Side-chain swaps in an antibody Fv against a Micrococcales acyl carrier protein

The starting design is an antibody Fv whose heavy chain (HC) and light chain (LC) lie across helices and loops of an acyl carrier protein from Micrococcales. All structures and binding changes here are computed predictions, not laboratory measurements.

Target: MSVDTLSTTIRTALAEAGRLKADAREIPADADLYAAGLTSHATVNVVLELEDALDIEIPDELLVKSTFVSVGALHDALEPLVEQ

Starting design: VH: EVQLVESGGGLVQPGGSLRLSCAASGFTFSDSSMNWVRQAPGKGLEWVGEIMDLTDHYTTHYAESVKGRFTISRDDSKNSLYLQMNSLKTEDTAVYYCARIPILLKPYTEEERKMNPWGQGTTVTVSS VL: DIVMTQTPLSLSVTPGQPASISCKSSQSFERRVRQKNINWVLQKPGQSPQRLIYELSKRSSGVPDRFSGSGSGTDFTLKISRVEAEDVGVYYCMQTLLPLTFGQGTKLEIK

Numbering is sequential along each chain, not by an antibody scheme. Binder residues carry HC or LC, and unlabelled residues are the target's.

HC Glu50, HC Met52, HC Ile103 and LC Leu98 gather around His41. HC Asp56 hydrogen-bonds to Ser40 and pairs with Lys65, while HC Leu105, in CDR-H3, rests on a largely nonpolar patch of Thr43, Leu63, Val64 and Phe68. CDR-L1 faces an acidic stretch, where LC Arg31 pairs with Asp52, LC Arg32 with Glu57 and Asp60, and LC Lys36 with Asp60. This design is the first incumbent, the best so far, on which a variant is built and against which it is judged.

The HC E50V/L105V variant is predicted to bind less strongly than the incumbent. HC Val50 cannot make the glutamate's hydrogen bond to His41, and HC Met52 and HC Ile103 lose that ring too. HC Val105, shorter than leucine, only grazes Val44 and Leu63. Either swap could account for the drop.

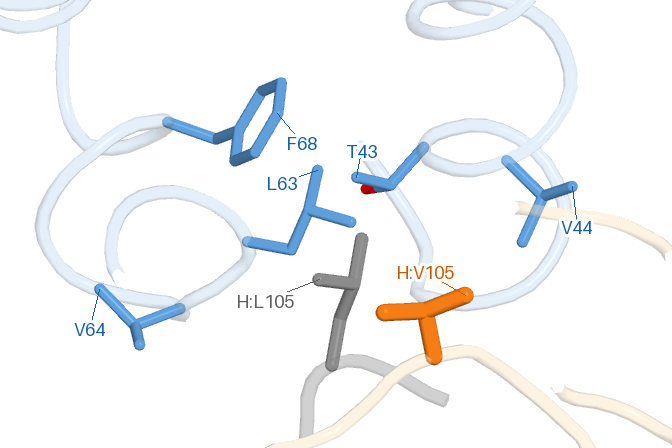
HC L105V beside Thr43, Val44, Leu63, Val64 and Phe68, with the old side chain gray, the new one orange and target residues blue. Dashes in these pictures mark polar contacts in a single prediction; only those that persist from model to model count as bonds in the text.

LC L100Y yields a tighter predicted binder and becomes the incumbent. The leucine, in CDR-L3, has no stable contact with the target, whereas tyrosine lies against His41 and hydrogen-bonds to it. A longer aromatic side chain with a polar tip probably suits the imidazole, which offers both a flat surface and hydrogen-bonding nitrogens.

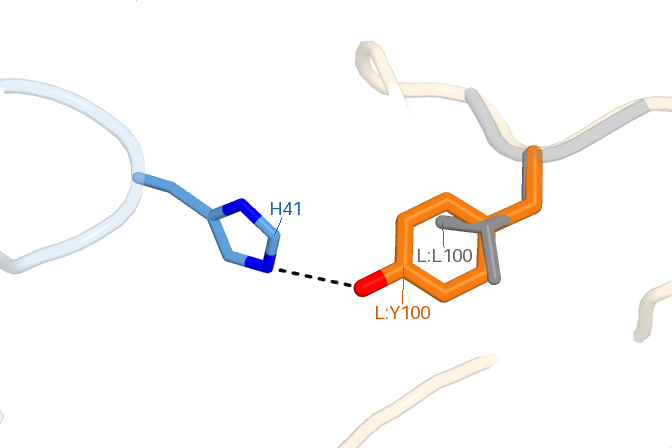
LC L100Y beside His41, with the old binder laid onto the new pose.

On this prediction, HC H57V/L105Y would make binding much weaker. In CDR-H2, HC Val57 gives up the histidine's hydrogen bond to the Tyr34 backbone and its contact with Gly37. HC Tyr105 keeps Val44 and Leu63 but loses Thr43. Its hydroxyl may sit poorly on a nonpolar surface, though the two swaps cannot be separated.

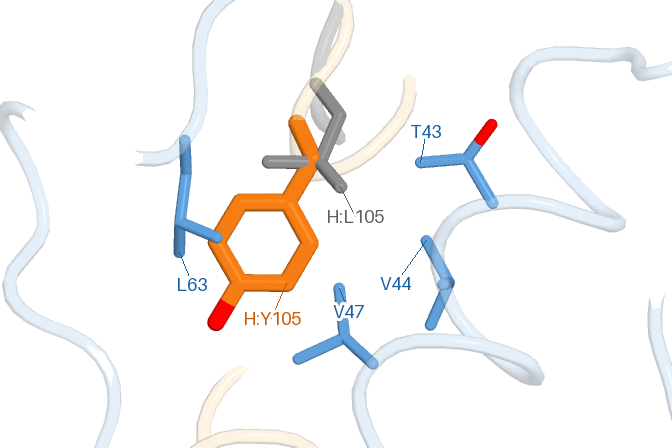
HC L105Y with Thr43, Val44, Val47 and Leu63.

With HC M52L engineered in, the target is expected to find the Fv a looser partner. The CDR-H2 methionine runs along Thr39, Ser40 and His41, while leucine reaches only His41. A flexible, unbranched chain seems to follow this surface better.

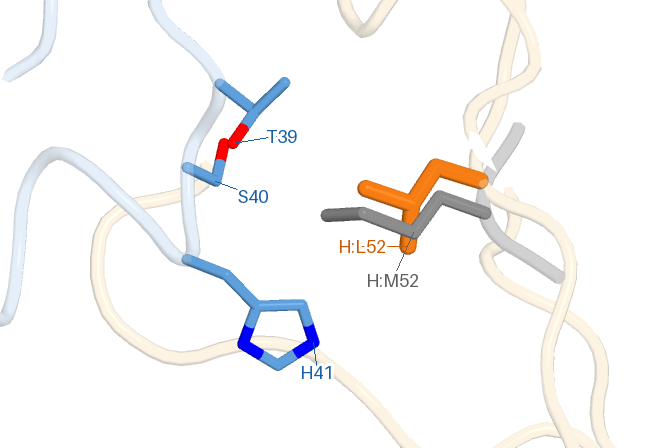
HC M52L next to Thr39, Ser40 and His41.

The HC H57Q/LC R32N variant is computed to bind less strongly than the incumbent. HC Gln57 preserves the hydrogen bond to the Tyr34 backbone but leaves Gly37. LC Asn32 stays against Glu57 and hydrogen-bonds to Asp60, without the arginine's salt bridges to those acids or its bond to the Ile58 backbone. Lost charge is a plausible cause, although the HC swap may contribute.

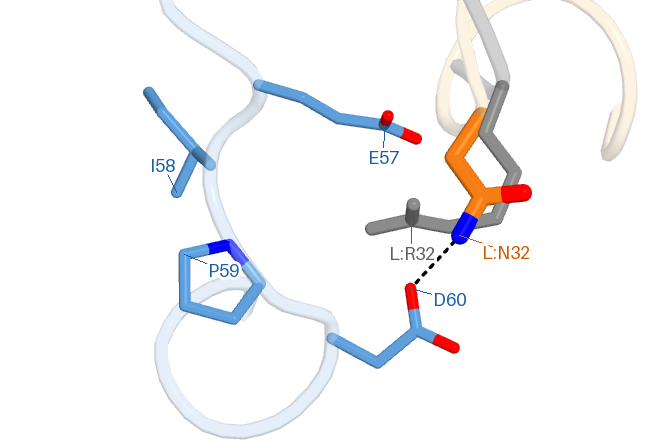
LC R32N with Glu57, Ile58, Pro59 and Asp60.

LC K36H yields a looser predicted binder. Lysine forms a salt bridge with Asp60, which the histidine hardly reaches. Being shorter and mostly uncharged, histidine is probably a poor substitute opposite this carboxylate.

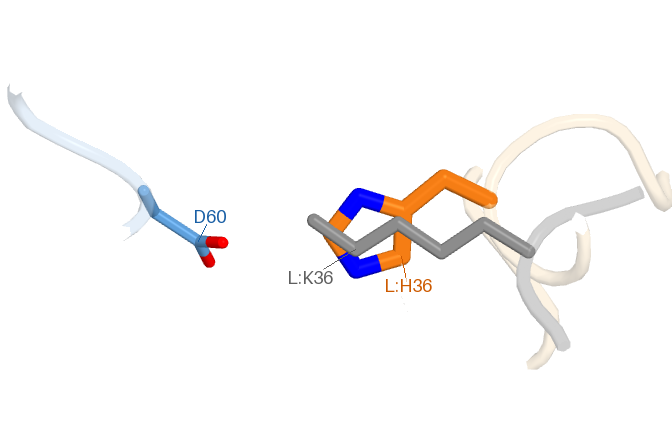
LC K36H opposite Asp60.

As modelled, HC M52F/LC L98V would make binding far weaker. Both new side chains still meet His41, but HC Phe52 loses Thr39 and Ser40, and HC Glu50 and HC Ile103 no longer press against the histidine. The rigid phenyl ring may unsettle this cluster, though the smaller LC Val98 could share the blame.

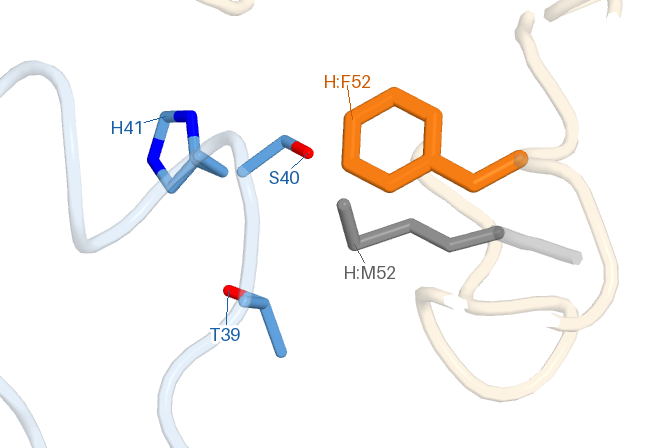
HC M52F beside Thr39, Ser40 and His41.

If LC R32G is introduced, the target is predicted to find a looser partner. The main-chain hydrogen bond to Glu57 survives, but the packing there, the salt bridges to Glu57 and Asp60 and the bond to the Ile58 backbone all go. This single swap suggests that the arginine side chain matters in itself, although glycine may also loosen the loop.

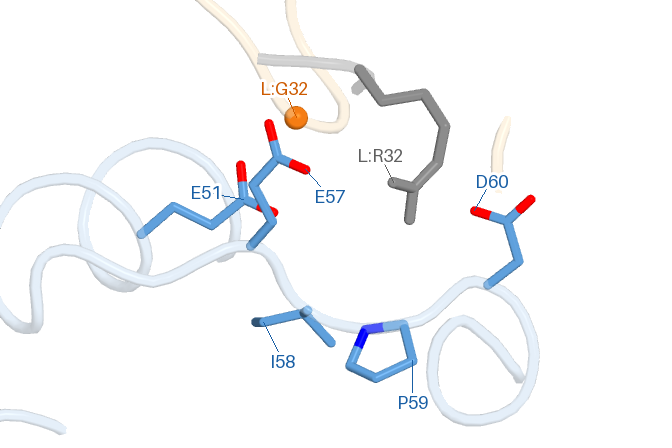
LC R32G with Glu51, Glu57, Ile58, Pro59 and Asp60.

The LC R34L variant is predicted to bind about as strongly as the incumbent, which stays. Leucine keeps the arginine's contact with Leu48 and drops its salt bridge to Asp52, while LC Arg31 picks up Leu48 and Glu51. That bridge appears dispensable, or else compensated.

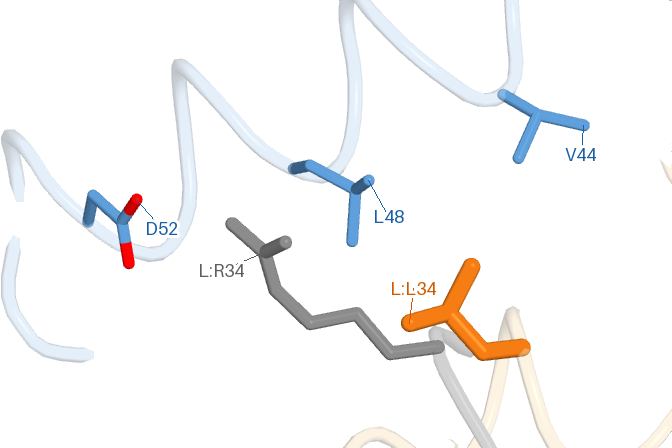
LC R34L near Val44, Leu48 and Asp52.

HC I103N yields a computed binder roughly equivalent to the incumbent and is not kept. The CDR-H3 isoleucine sits against Ser40 and His41, which asparagine merely brushes. Its packing apparently adds little, despite lying in a busy part of the interface.

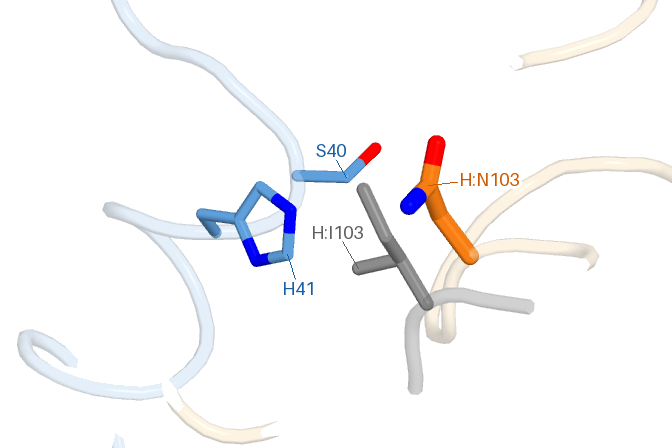
HC I103N beside Ser40 and His41.

On this prediction, LC K36N would make binding weaker. The short, neutral amide loses the Asp60 salt bridge and finds no lasting contact in its place. Together with the histidine result, this argues for reach and positive charge here.

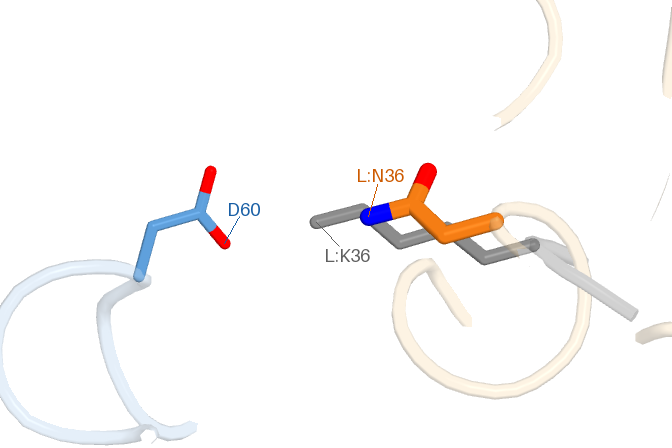
LC K36N and Asp60.

With LC R34V in place, the target is expected to find an essentially unchanged partner, so the incumbent stands. Valine, like leucine, holds Leu48 and gives up Asp52. A modest nonpolar side chain seems sufficient at this position.

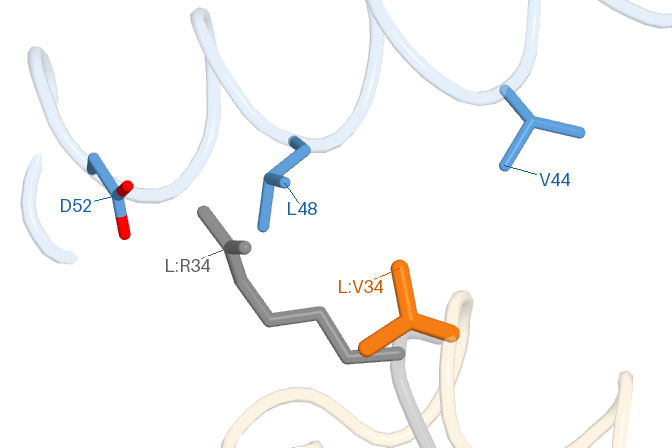
LC R34V with Val44, Leu48 and Asp52.

The LC R34H/Y100S variant is modelled as binding less strongly than the incumbent. LC His34 retains Leu48 without the Asp52 bridge, and LC Ser100 loses both the packing and the hydrogen bond to His41. Since other replacements of LC Arg34 are tolerated, the missing tyrosine is the likelier cause. Serine has a hydroxyl too, but presumably cannot carry it far enough.

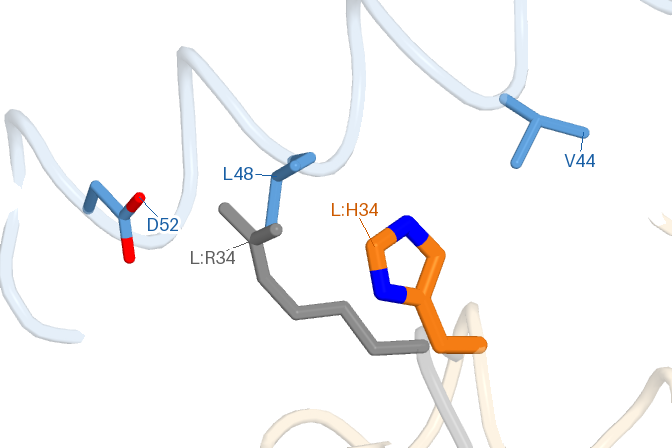
LC R34H near Val44, Leu48 and Asp52.

HC L105F yields a tighter predicted binder and joins LC L100Y in the incumbent. Where leucine touches Thr43, Val44 and Leu63, phenylalanine also covers Ser40, Val47, Val64 and Phe68, and a backbone hydrogen bond forms with Ser40. The broad hydrophobic ring appears to fill the patch more completely. Nearby, HC Asp56 regains its salt bridge to Lys65.

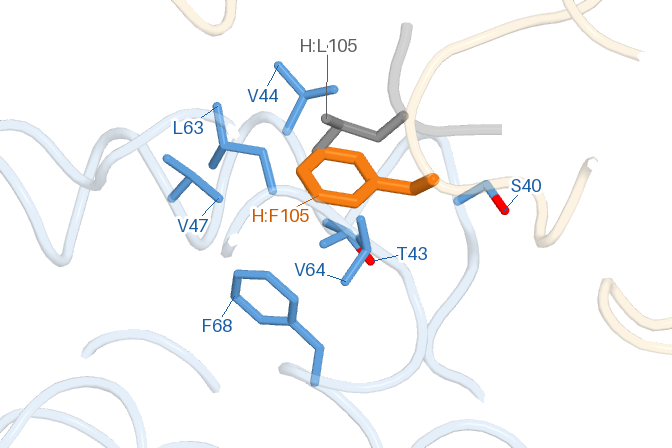
HC L105F among Ser40, Thr43, Val44, Val47, Leu63, Val64 and Phe68.

As computed, LC R34L/N37Q would make binding stronger, and both swaps are carried forward. LC Leu34 lies on Leu48 as the arginine does, and LC Gln37 just reaches Val44, where asparagine has no consistent contact. LC Arg32 gains Leu63, while LC Arg31 loses some contacts. These small shifts do not clearly explain the gain. LC R34L alone is neutral on an earlier incumbent, which hints at the glutamine or the combination, but neither is isolated here.

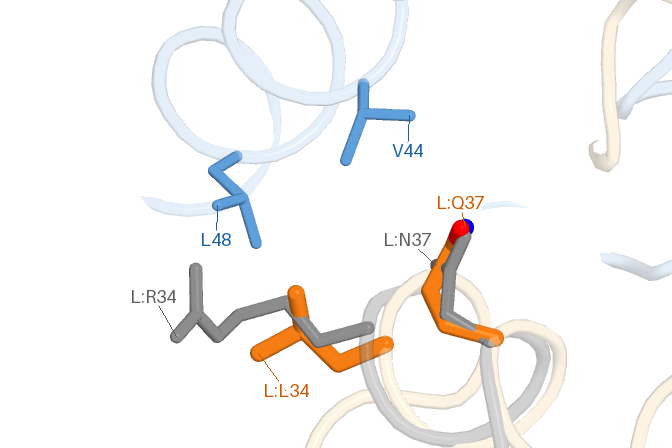
LC R34L/N37Q with Val44 and Leu48.

If HC F105G/LC S60A is engineered in, the target is predicted to find a far looser partner. HC Gly105 vacates the hydrophobic patch, loses the Ser40 hydrogen bond and only skims Lys65. LC position 60, in CDR-L2, makes no sustained contact as serine or alanine, so removal of the ring is the probable cause.

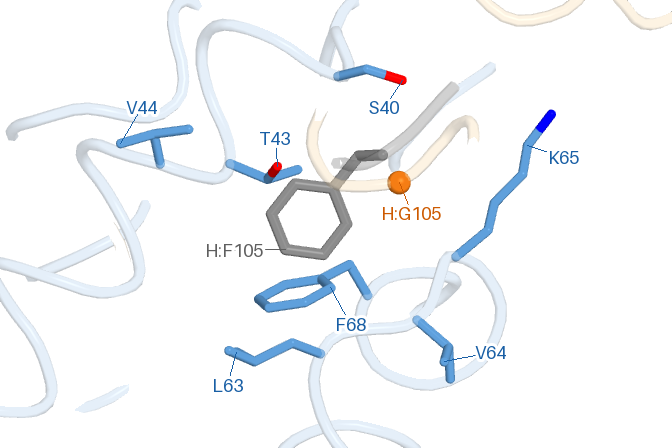
HC F105G with Ser40, Thr43, Val44, Leu63, Val64, Lys65 and Phe68.

The HC L104K variant is predicted to bind less strongly than the incumbent. Lysine keeps the leucine's contact with Leu63, adding a hydrogen bond to that residue's backbone and a salt bridge to Asp60, so the contacts do not explain the loss. Perhaps stripping water from the charge costs more than it returns, with LC Lys36 already serving Asp60.

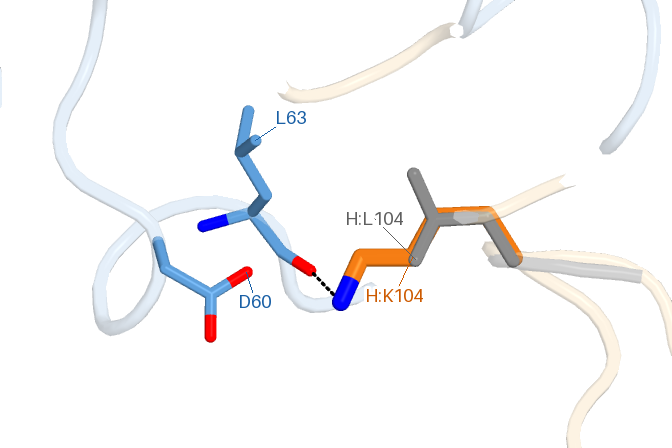
HC L104K beside Asp60 and Leu63.

HC F105G/LC Y100L yields a much looser predicted binder. Glycine leaves only glancing contacts around the patch the ring covers, and LC Leu100 lets go of His41. Their shares cannot be separated, but each swap removes an aromatic side chain that improves the prediction when introduced alone.

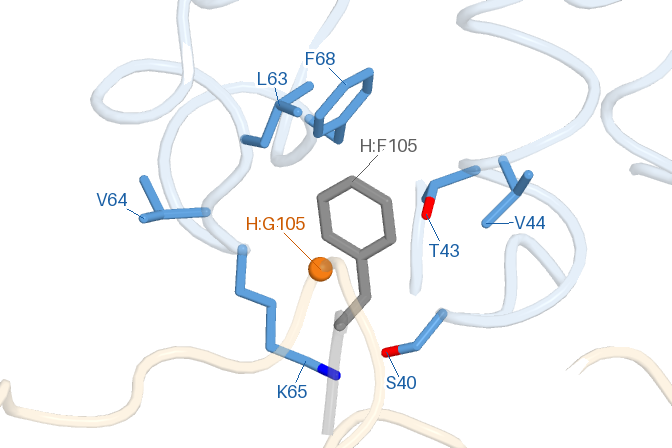
HC F105G near Ser40, Thr43, Val44, Leu63, Val64, Lys65 and Phe68.

The best design overall carries HC L105F and LC R34L/N37Q/L100Y. It is predicted to bind far better than the start, and its interface is modelled with confidence.

Final design: VH: EVQLVESGGGLVQPGGSLRLSCAASGFTFSDSSMNWVRQAPGKGLEWVGEIMDLTDHYTTHYAESVKGRFTISRDDSKNSLYLQMNSLKTEDTAVYYCARIPILFKPYTEEERKMNPWGQGTTVTVSS VL: DIVMTQTPLSLSVTPGQPASISCKSSQSFERRVLQKQINWVLQKPGQSPQRLIYELSKRSSGVPDRFSGSGSGTDFTLKISRVEAEDVGVYYCMQTLLPYTFGQGTKLEIK

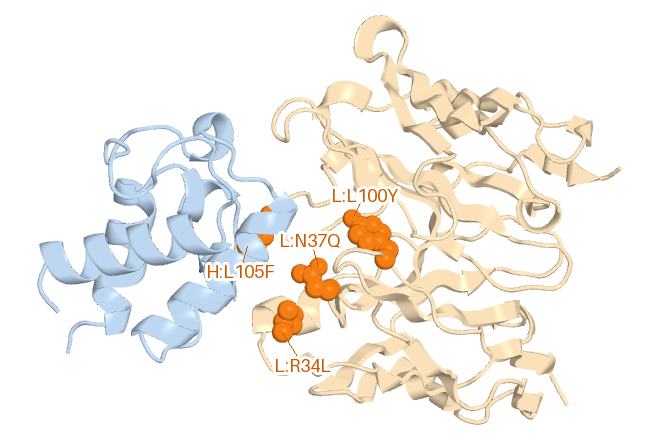
The whole final complex, with the target pale blue, the binder pale orange and side chains that differ from the start as orange spheres.

Against this target, the predictions favor two aromatic anchors: phenylalanine at HC 105 for the patch formed by Thr43, Val44, Val47, Leu63, Val64 and Phe68, and tyrosine at LC 100 to pack and hydrogen-bond with His41. They also favor flexible methionine at HC 52 beside that histidine, and long cationic side chains at LC 32 and LC 36 for Glu57 and Asp60. HC Glu50 and HC His57 are sensible to keep, though they are only ever changed in paired swaps. HC 103 tolerates asparagine, and LC 34 accepts leucine or valine, with the best design pairing that leucine with LC Gln37.

The predictions disfavor shrinking either anchor, putting a branched or rigid side chain at HC 52, and replacing LC Arg32 or LC Lys36 with shorter, neutral residues. Nor do they reward positive charge wherever an acid is within reach: at HC 104, leucine against Leu63 is preferred to a lysine bridging to Asp60.